Mutating a nanobody against a CarD-like/TRCF RNAP-interacting domain-containing protein

Target sequence (possibly one domain of the protein): MYTVGSKVIHPLHGMGTVEKVEEKTILGQMSKFACISFQNDRLKIMVNLEQRNSMIRPLVEASEIDRVMDHMRNCEGNLPTKSSERYNINLKKIKSCDIYQLAEVVRDLTGLSRQKKLSPKEQQMLKQSRKMLSVEFSYVTNRDEEEMEALVDATCRNEETEVLIATA

Starting nanobody, numbered sequentially along the chain: QVQLQESGGGLVQPGGSLRLSCAASGDISSIDMMGWYRQSPGKQRELVATIDSDGDKEHVYSVKGRFTISRENAKNAWYLQMNSLKPEDTGVYYCHAVGIARLGSWGQGTQVTVSS

All structures and effects on binding described here are computed predictions, not laboratory measurements.

1. G to D at position 104, in CDR3, leaves the prediction about level. The glycine has no steady partner, whereas the aspartate hydrogen-bonds to target Q39. Elsewhere, binder R102 moves near the like-charged target K127, and binder D52 stops packing on target K95, which may offset the new bond. The starting design remains the incumbent.

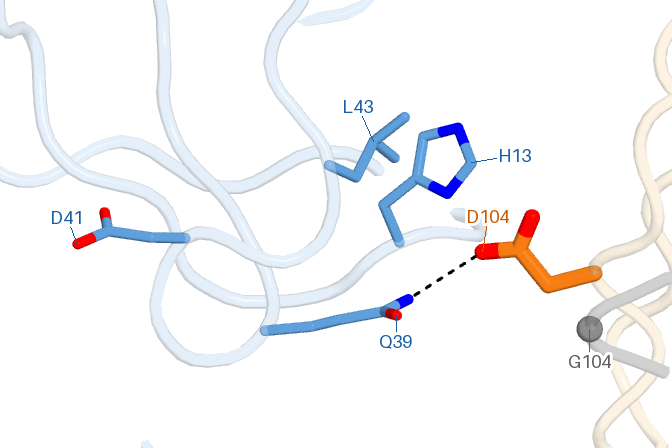
G to D at position 104 near target Q39 and D41, with the old side chain gray, the new one orange and target residues blue. Here and below, any dashes link polar atoms that lie close in one sampled model; the discussion ignores those that don't recur across predictions.

2. With I to F at position 100, also in CDR3, the modelled interface is about as good as before. The isoleucine packs against target loop residue L12 and helical L91, I94, M125 and Q128. Phenylalanine gives up L91 and reaches S129 and M132, while binder V98 and W106 lose their packing on target L12 and L43. This largely hydrophobic site seems to accept a ring without rewarding it, and isoleucine stays.

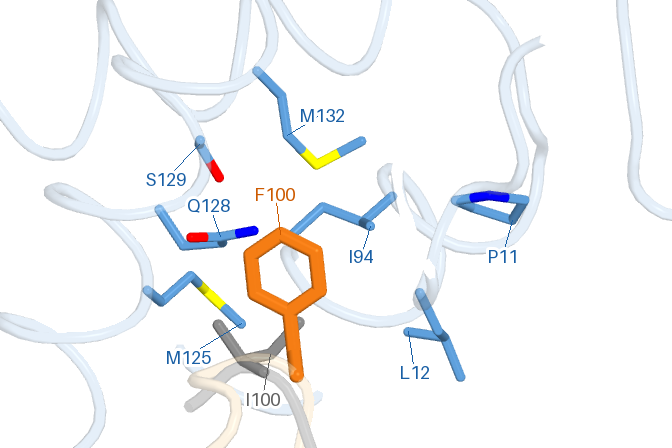
I to F at position 100, with target L12, I94, M125 and M132.

3. D to Y at position 52, in CDR2, comes out far ahead in the prediction. Tyrosine keeps the aspartate's packing on target helix residue K95 but cannot form its salt bridge, which binder D56 now supplies. Framework L47 also gains target M55, although binder Y61 leaves target I26 and binder K43 nears the like-charged target K24. Plausibly, the ring covers the lysine's hydrocarbon stem while a neighbouring acid satisfies its charge. This variant becomes the incumbent.

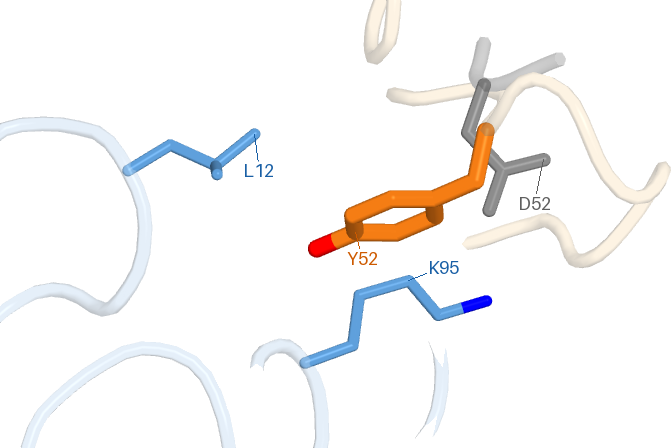
D to Y at position 52, with target L12 and K95.

4. G to E at position 104 makes the modelled interface deteriorate. In the incumbent, the glycine's backbone hydrogen-bonds to target loop residue D41. Glutamate instead forms a salt bridge with target R42, and the pose shifts: binder E58 replaces L47 on target M55, and binder Y61 meets target I26 and F33. The new charge pair apparently does not pay for the rearrangement, so glycine is retained.

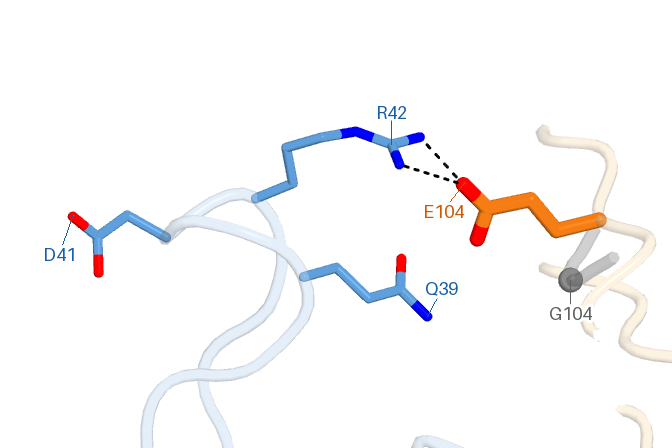
G to E at position 104, with target Q39, D41 and R42.

5. The variant with D to E at position 32, in CDR1, falls far behind in the prediction. The aspartate hydrogen-bonds to target Y87 and packs on Y87 and L91, both helical. Glutamate keeps the charge and adds just a methylene, yet no reliable pose emerges, so there are no new contacts to explain the drop. The incumbent stands.

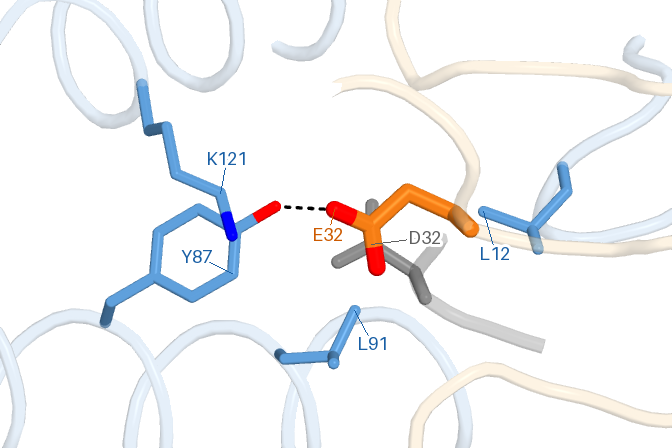
D to E at position 32, with target Y87, L91 and K121.

6. S to D at position 29 in CDR1, together with D to F at position 56 in CDR2, comes out far behind in the prediction. Beforehand, the S29 backbone hydrogen-bonds to target K121 and D56 pairs with target K95; afterwards, the nanobody cannot be placed with confidence. Removing the lysine's acidic partner is a plausible cause, but neither mutation is tested alone. Both are dropped.

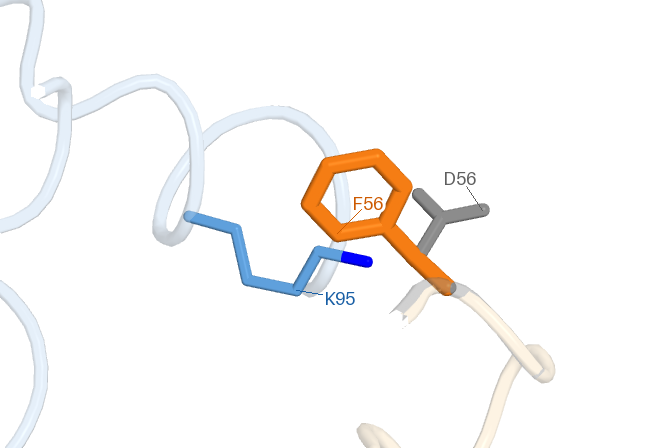
D to F at position 56 beside target K95, with the variant laid onto the earlier design's pose.

7. R to S at position 102, in CDR3, makes no real difference to the prediction. The arginine only grazes target D41, and serine finds no lasting contact. The like-charge approach of binder K43 to target K24 also disappears. The long, charged side chain seems to contribute little, and the incumbent is unchanged.

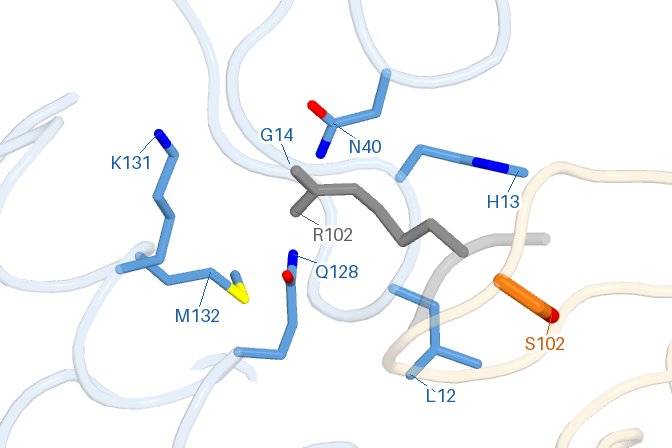
R to S at position 102, with target H13, N40 and Q128.

8. After I to T at position 100, the modelled interface deteriorates sharply. The incumbent's isoleucine rests against target L12, M125 and Q128, while the threonine variant has no trustworthy pose. Threonine is also branched, but smaller and polar, which suggests that this site needs substantial nonpolar bulk. Isoleucine is kept.

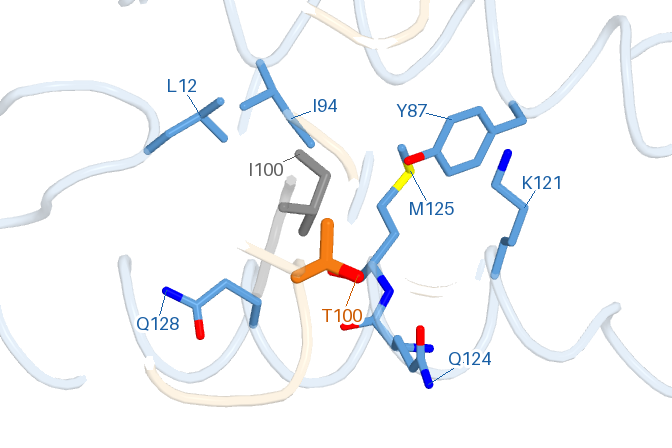
I to T at position 100, with target L12, I94, M125 and Q128.

9. Combining S to G at position 53 in CDR2 with I to L at position 100 puts the variant behind in the prediction. Leucine keeps the isoleucine's partners, target L12, M125 and Q128. The serine brushes target L91, and glycine brushes Y87 as well. Binder M33, Y52 and D54 gain packing, but the G104 backbone bond to target D41 goes. The contacts do not identify which mutation costs more, and neither is carried forward.

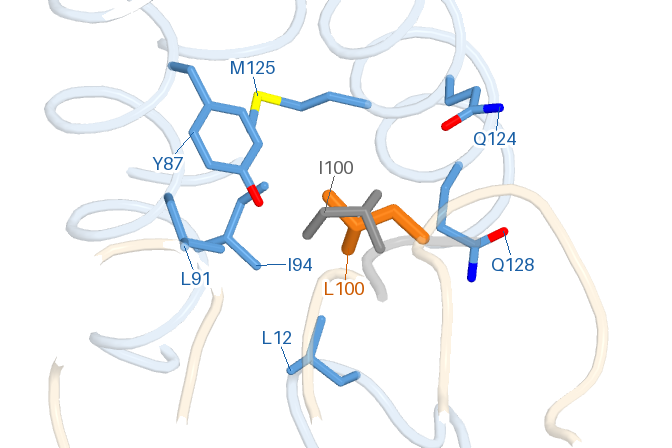
I to L at position 100, with target L12, M125 and Q128.

10. A to T at position 101 plus R to Y at position 102, both in CDR3, comes out behind in the prediction. Threonine packs on target Q124, which alanine only skims, while tyrosine loses the arginine's faint contact with target D41. Binder G104 also loses its bond to D41. The pair may disturb how the loop sits, though their effects cannot be separated. The incumbent stays.

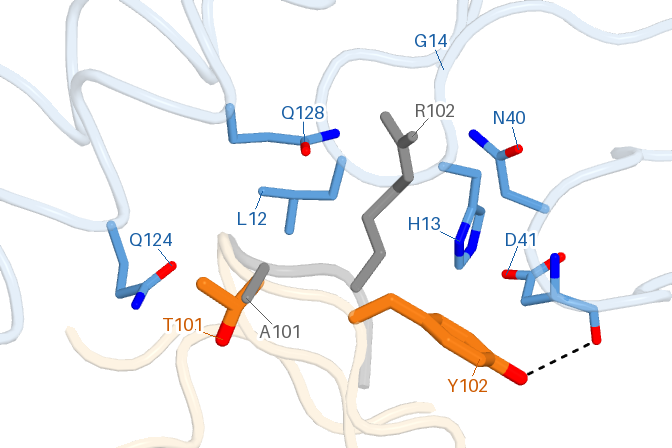
A to T at position 101 and R to Y at position 102, with target D41, Q124 and Q128.

11. With Y to W at position 52, the modelled interface improves. Tyrosine packs only on target K95, whereas tryptophan also reaches target P11 and L12. The larger ring system probably helps by spanning the helix and the hydrophobic loop. The gain comes despite losing the bond from binder G104 to target D41, so that bond is not essential. This is the new incumbent.

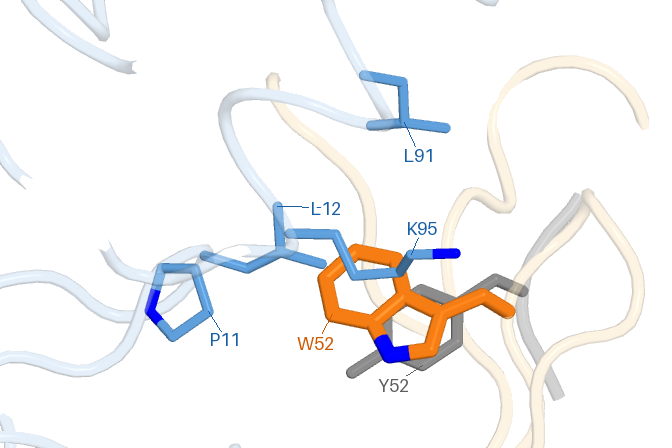
Y to W at position 52, with target P11, L12 and K95.

12. D to E at position 56 finishes roughly even in the prediction. Either acid forms the salt bridge with target K95, and the variant regains the bond from binder G104 to target D41. The flexible lysine apparently accommodates both lengths. The incumbent keeps its aspartate.

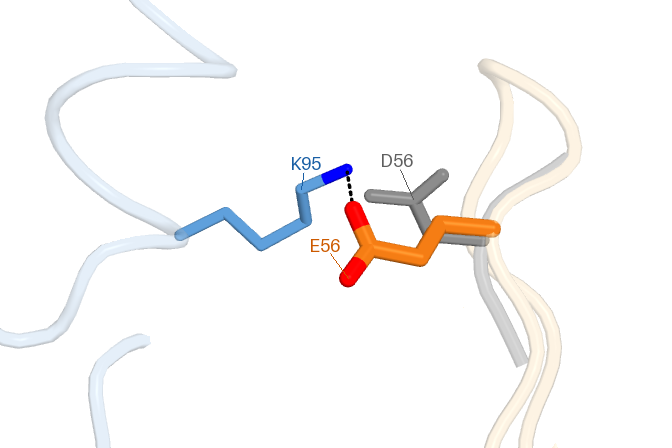
D to E at position 56, with target K95.

13. The modelled interface deteriorates with W to L at position 52. Leucine holds on to target K95 but loses P11 and L12, and a hydrogen bond from binder E58 to target S54 disappears. Hydrophobicity alone seems insufficient to match the reach of the broad indole ring. Tryptophan stays.

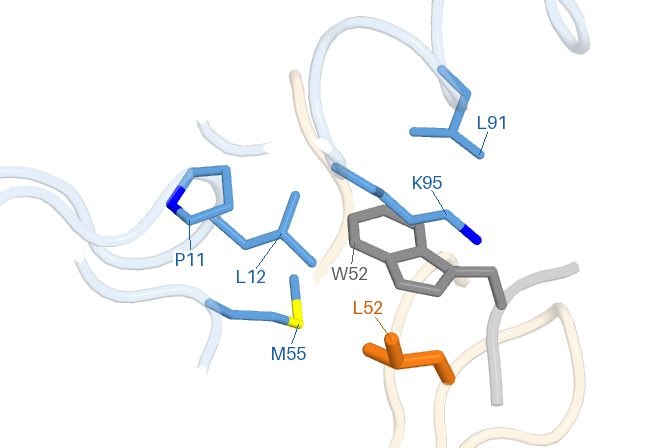
W to L at position 52, with target P11, L12 and K95.

14. M to Y at position 33, in CDR1, lands behind in the prediction. Methionine packs on target H10 and L12, while tyrosine keeps only L12. A rigid, bulky ring may fit this loop less well than an aliphatic chain does. The mutation is discarded.

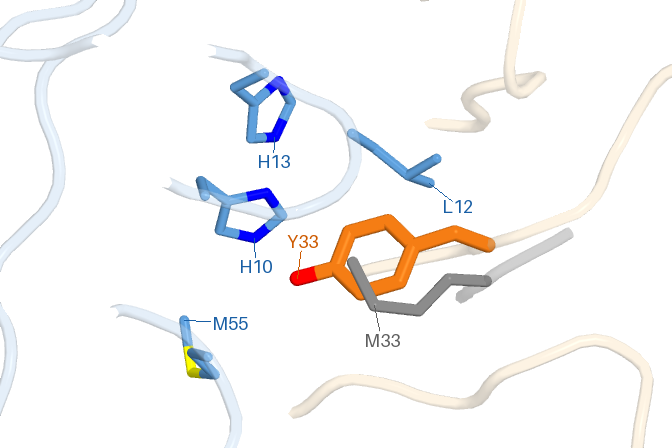
M to Y at position 33, with target H10, L12 and H13.

15. I to M at position 100 with L to P at position 103, both in CDR3, comes out ahead in the prediction. Methionine packs on the same target residues as isoleucine: L12, I94, M125 and Q128. Proline lightly touches target D41 where leucine has no steady contact, and the G104 backbone bond to D41 returns. Methionine may mould to the site better, or proline may steady the loop, but neither is isolated. Both enter the incumbent.

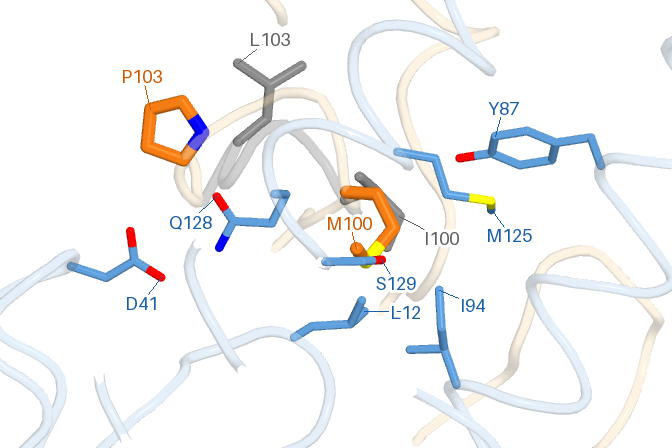
I to M at position 100 and L to P at position 103, with target L12, D41, I94 and M125.

16. M to L at position 33 leaves the prediction essentially unchanged. Both side chains pack on target L12, consistent with this position accepting a medium-sized aliphatic residue. Framework Y37 and Q44 lose their packing on target L43 and K44 without an evident net cost. Methionine remains.

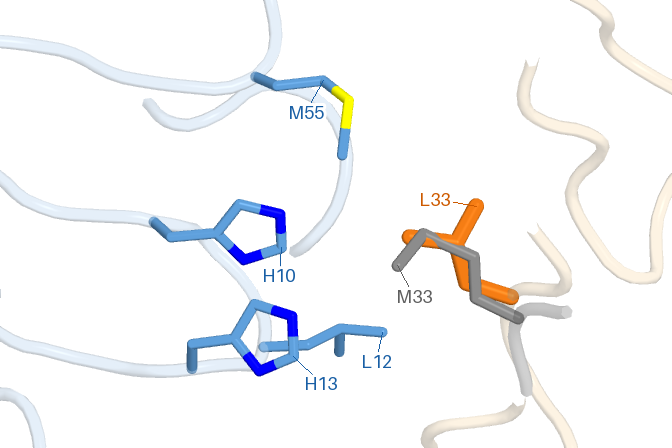
M to L at position 33, with target H10, L12 and M55.

17. On changing G to A at position 99, in CDR3, the modelled interface deteriorates. Glycine just grazes target L12, and alanine has no stable contact. Binder Y61 loses target Q51, and binder G104 loses its bond to target D41. These indirect effects suggest that the loop benefits from glycine's backbone freedom, and the incumbent keeps it.

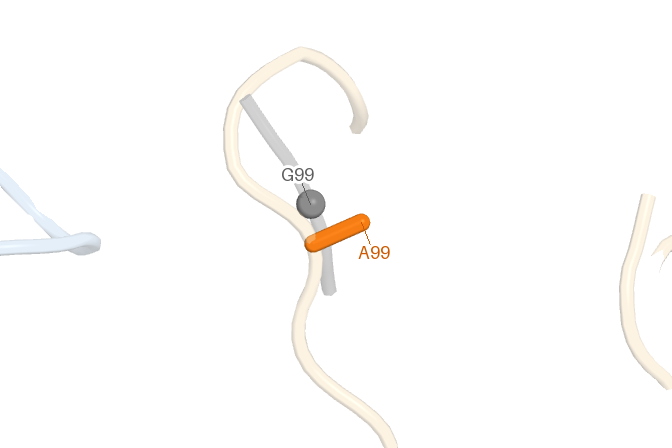
G to A at position 99, with no target residue close enough to be drawn.

18. D to E at position 32, now on the current incumbent, comes out about level in the prediction. Glutamate preserves the hydrogen bond to target Y87 and the packing on Y87 and L91, and adds a salt bridge with target K121. Binder M100 gains target Q124, while binder Q44 loses target K44. The same mutation falls far behind in variant 5, so its effect may depend on the surrounding sequence. Aspartate is retained.

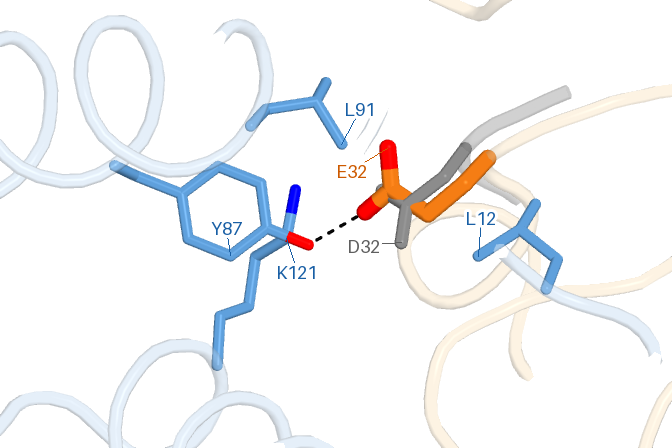
D to E at position 32, with target Y87, L91 and K121.

The best design overall is variant 15, carrying D to W at position 52, I to M at position 100 and L to P at position 103. It is far ahead of the start in the prediction, with a confidently modelled interface.

Final sequence: QVQLQESGGGLVQPGGSLRLSCAASGDISSIDMMGWYRQSPGKQRELVATIWSDGDKEHVYSVKGRFTISRENAKNAWYLQMNSLKPEDTGVYYCHAVGMARPGSWGQGTQVTVSS

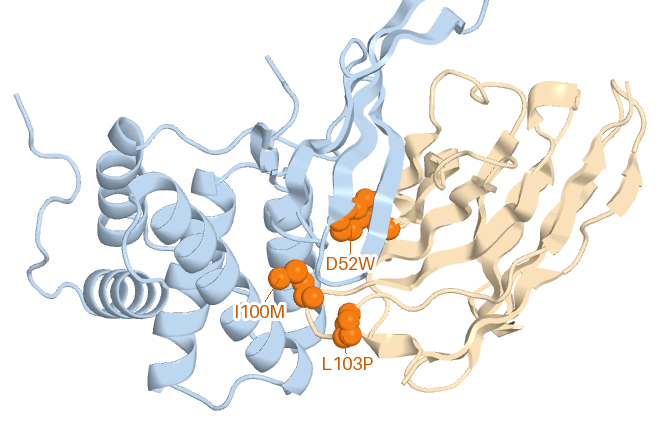
The final complex, with the target pale blue, the binder pale orange and side chains that differ from the start as orange spheres.

Against this target, the predictions favor hydrophobic cover around its L12 and the adjoining helices. Binder position 52 does best with a large aromatic, tryptophan above all, spanning target P11, L12 and K95, with acids at binder positions 54 and 56 pairing with that lysine. Position 100 needs a sizeable nonpolar side chain against target L12, I94, M125 and Q128; the best design uses methionine, together with proline at 103. Position 33 suits methionine or leucine, and aspartate is the more dependable acid at 32, facing target Y87. Framework Y37, L47, Y61 and W106 add packing around target L43, M55 and I26.

The predictions argue against threonine at binder position 100, tyrosine at 33, shrinking 52 to leucine, and pairing aspartate at 29 with phenylalanine at 56. They also favor keeping the glycines at 99 and 104, since alanine at 99 falls behind and acids at 104 add polar contacts without improving the modelled interface.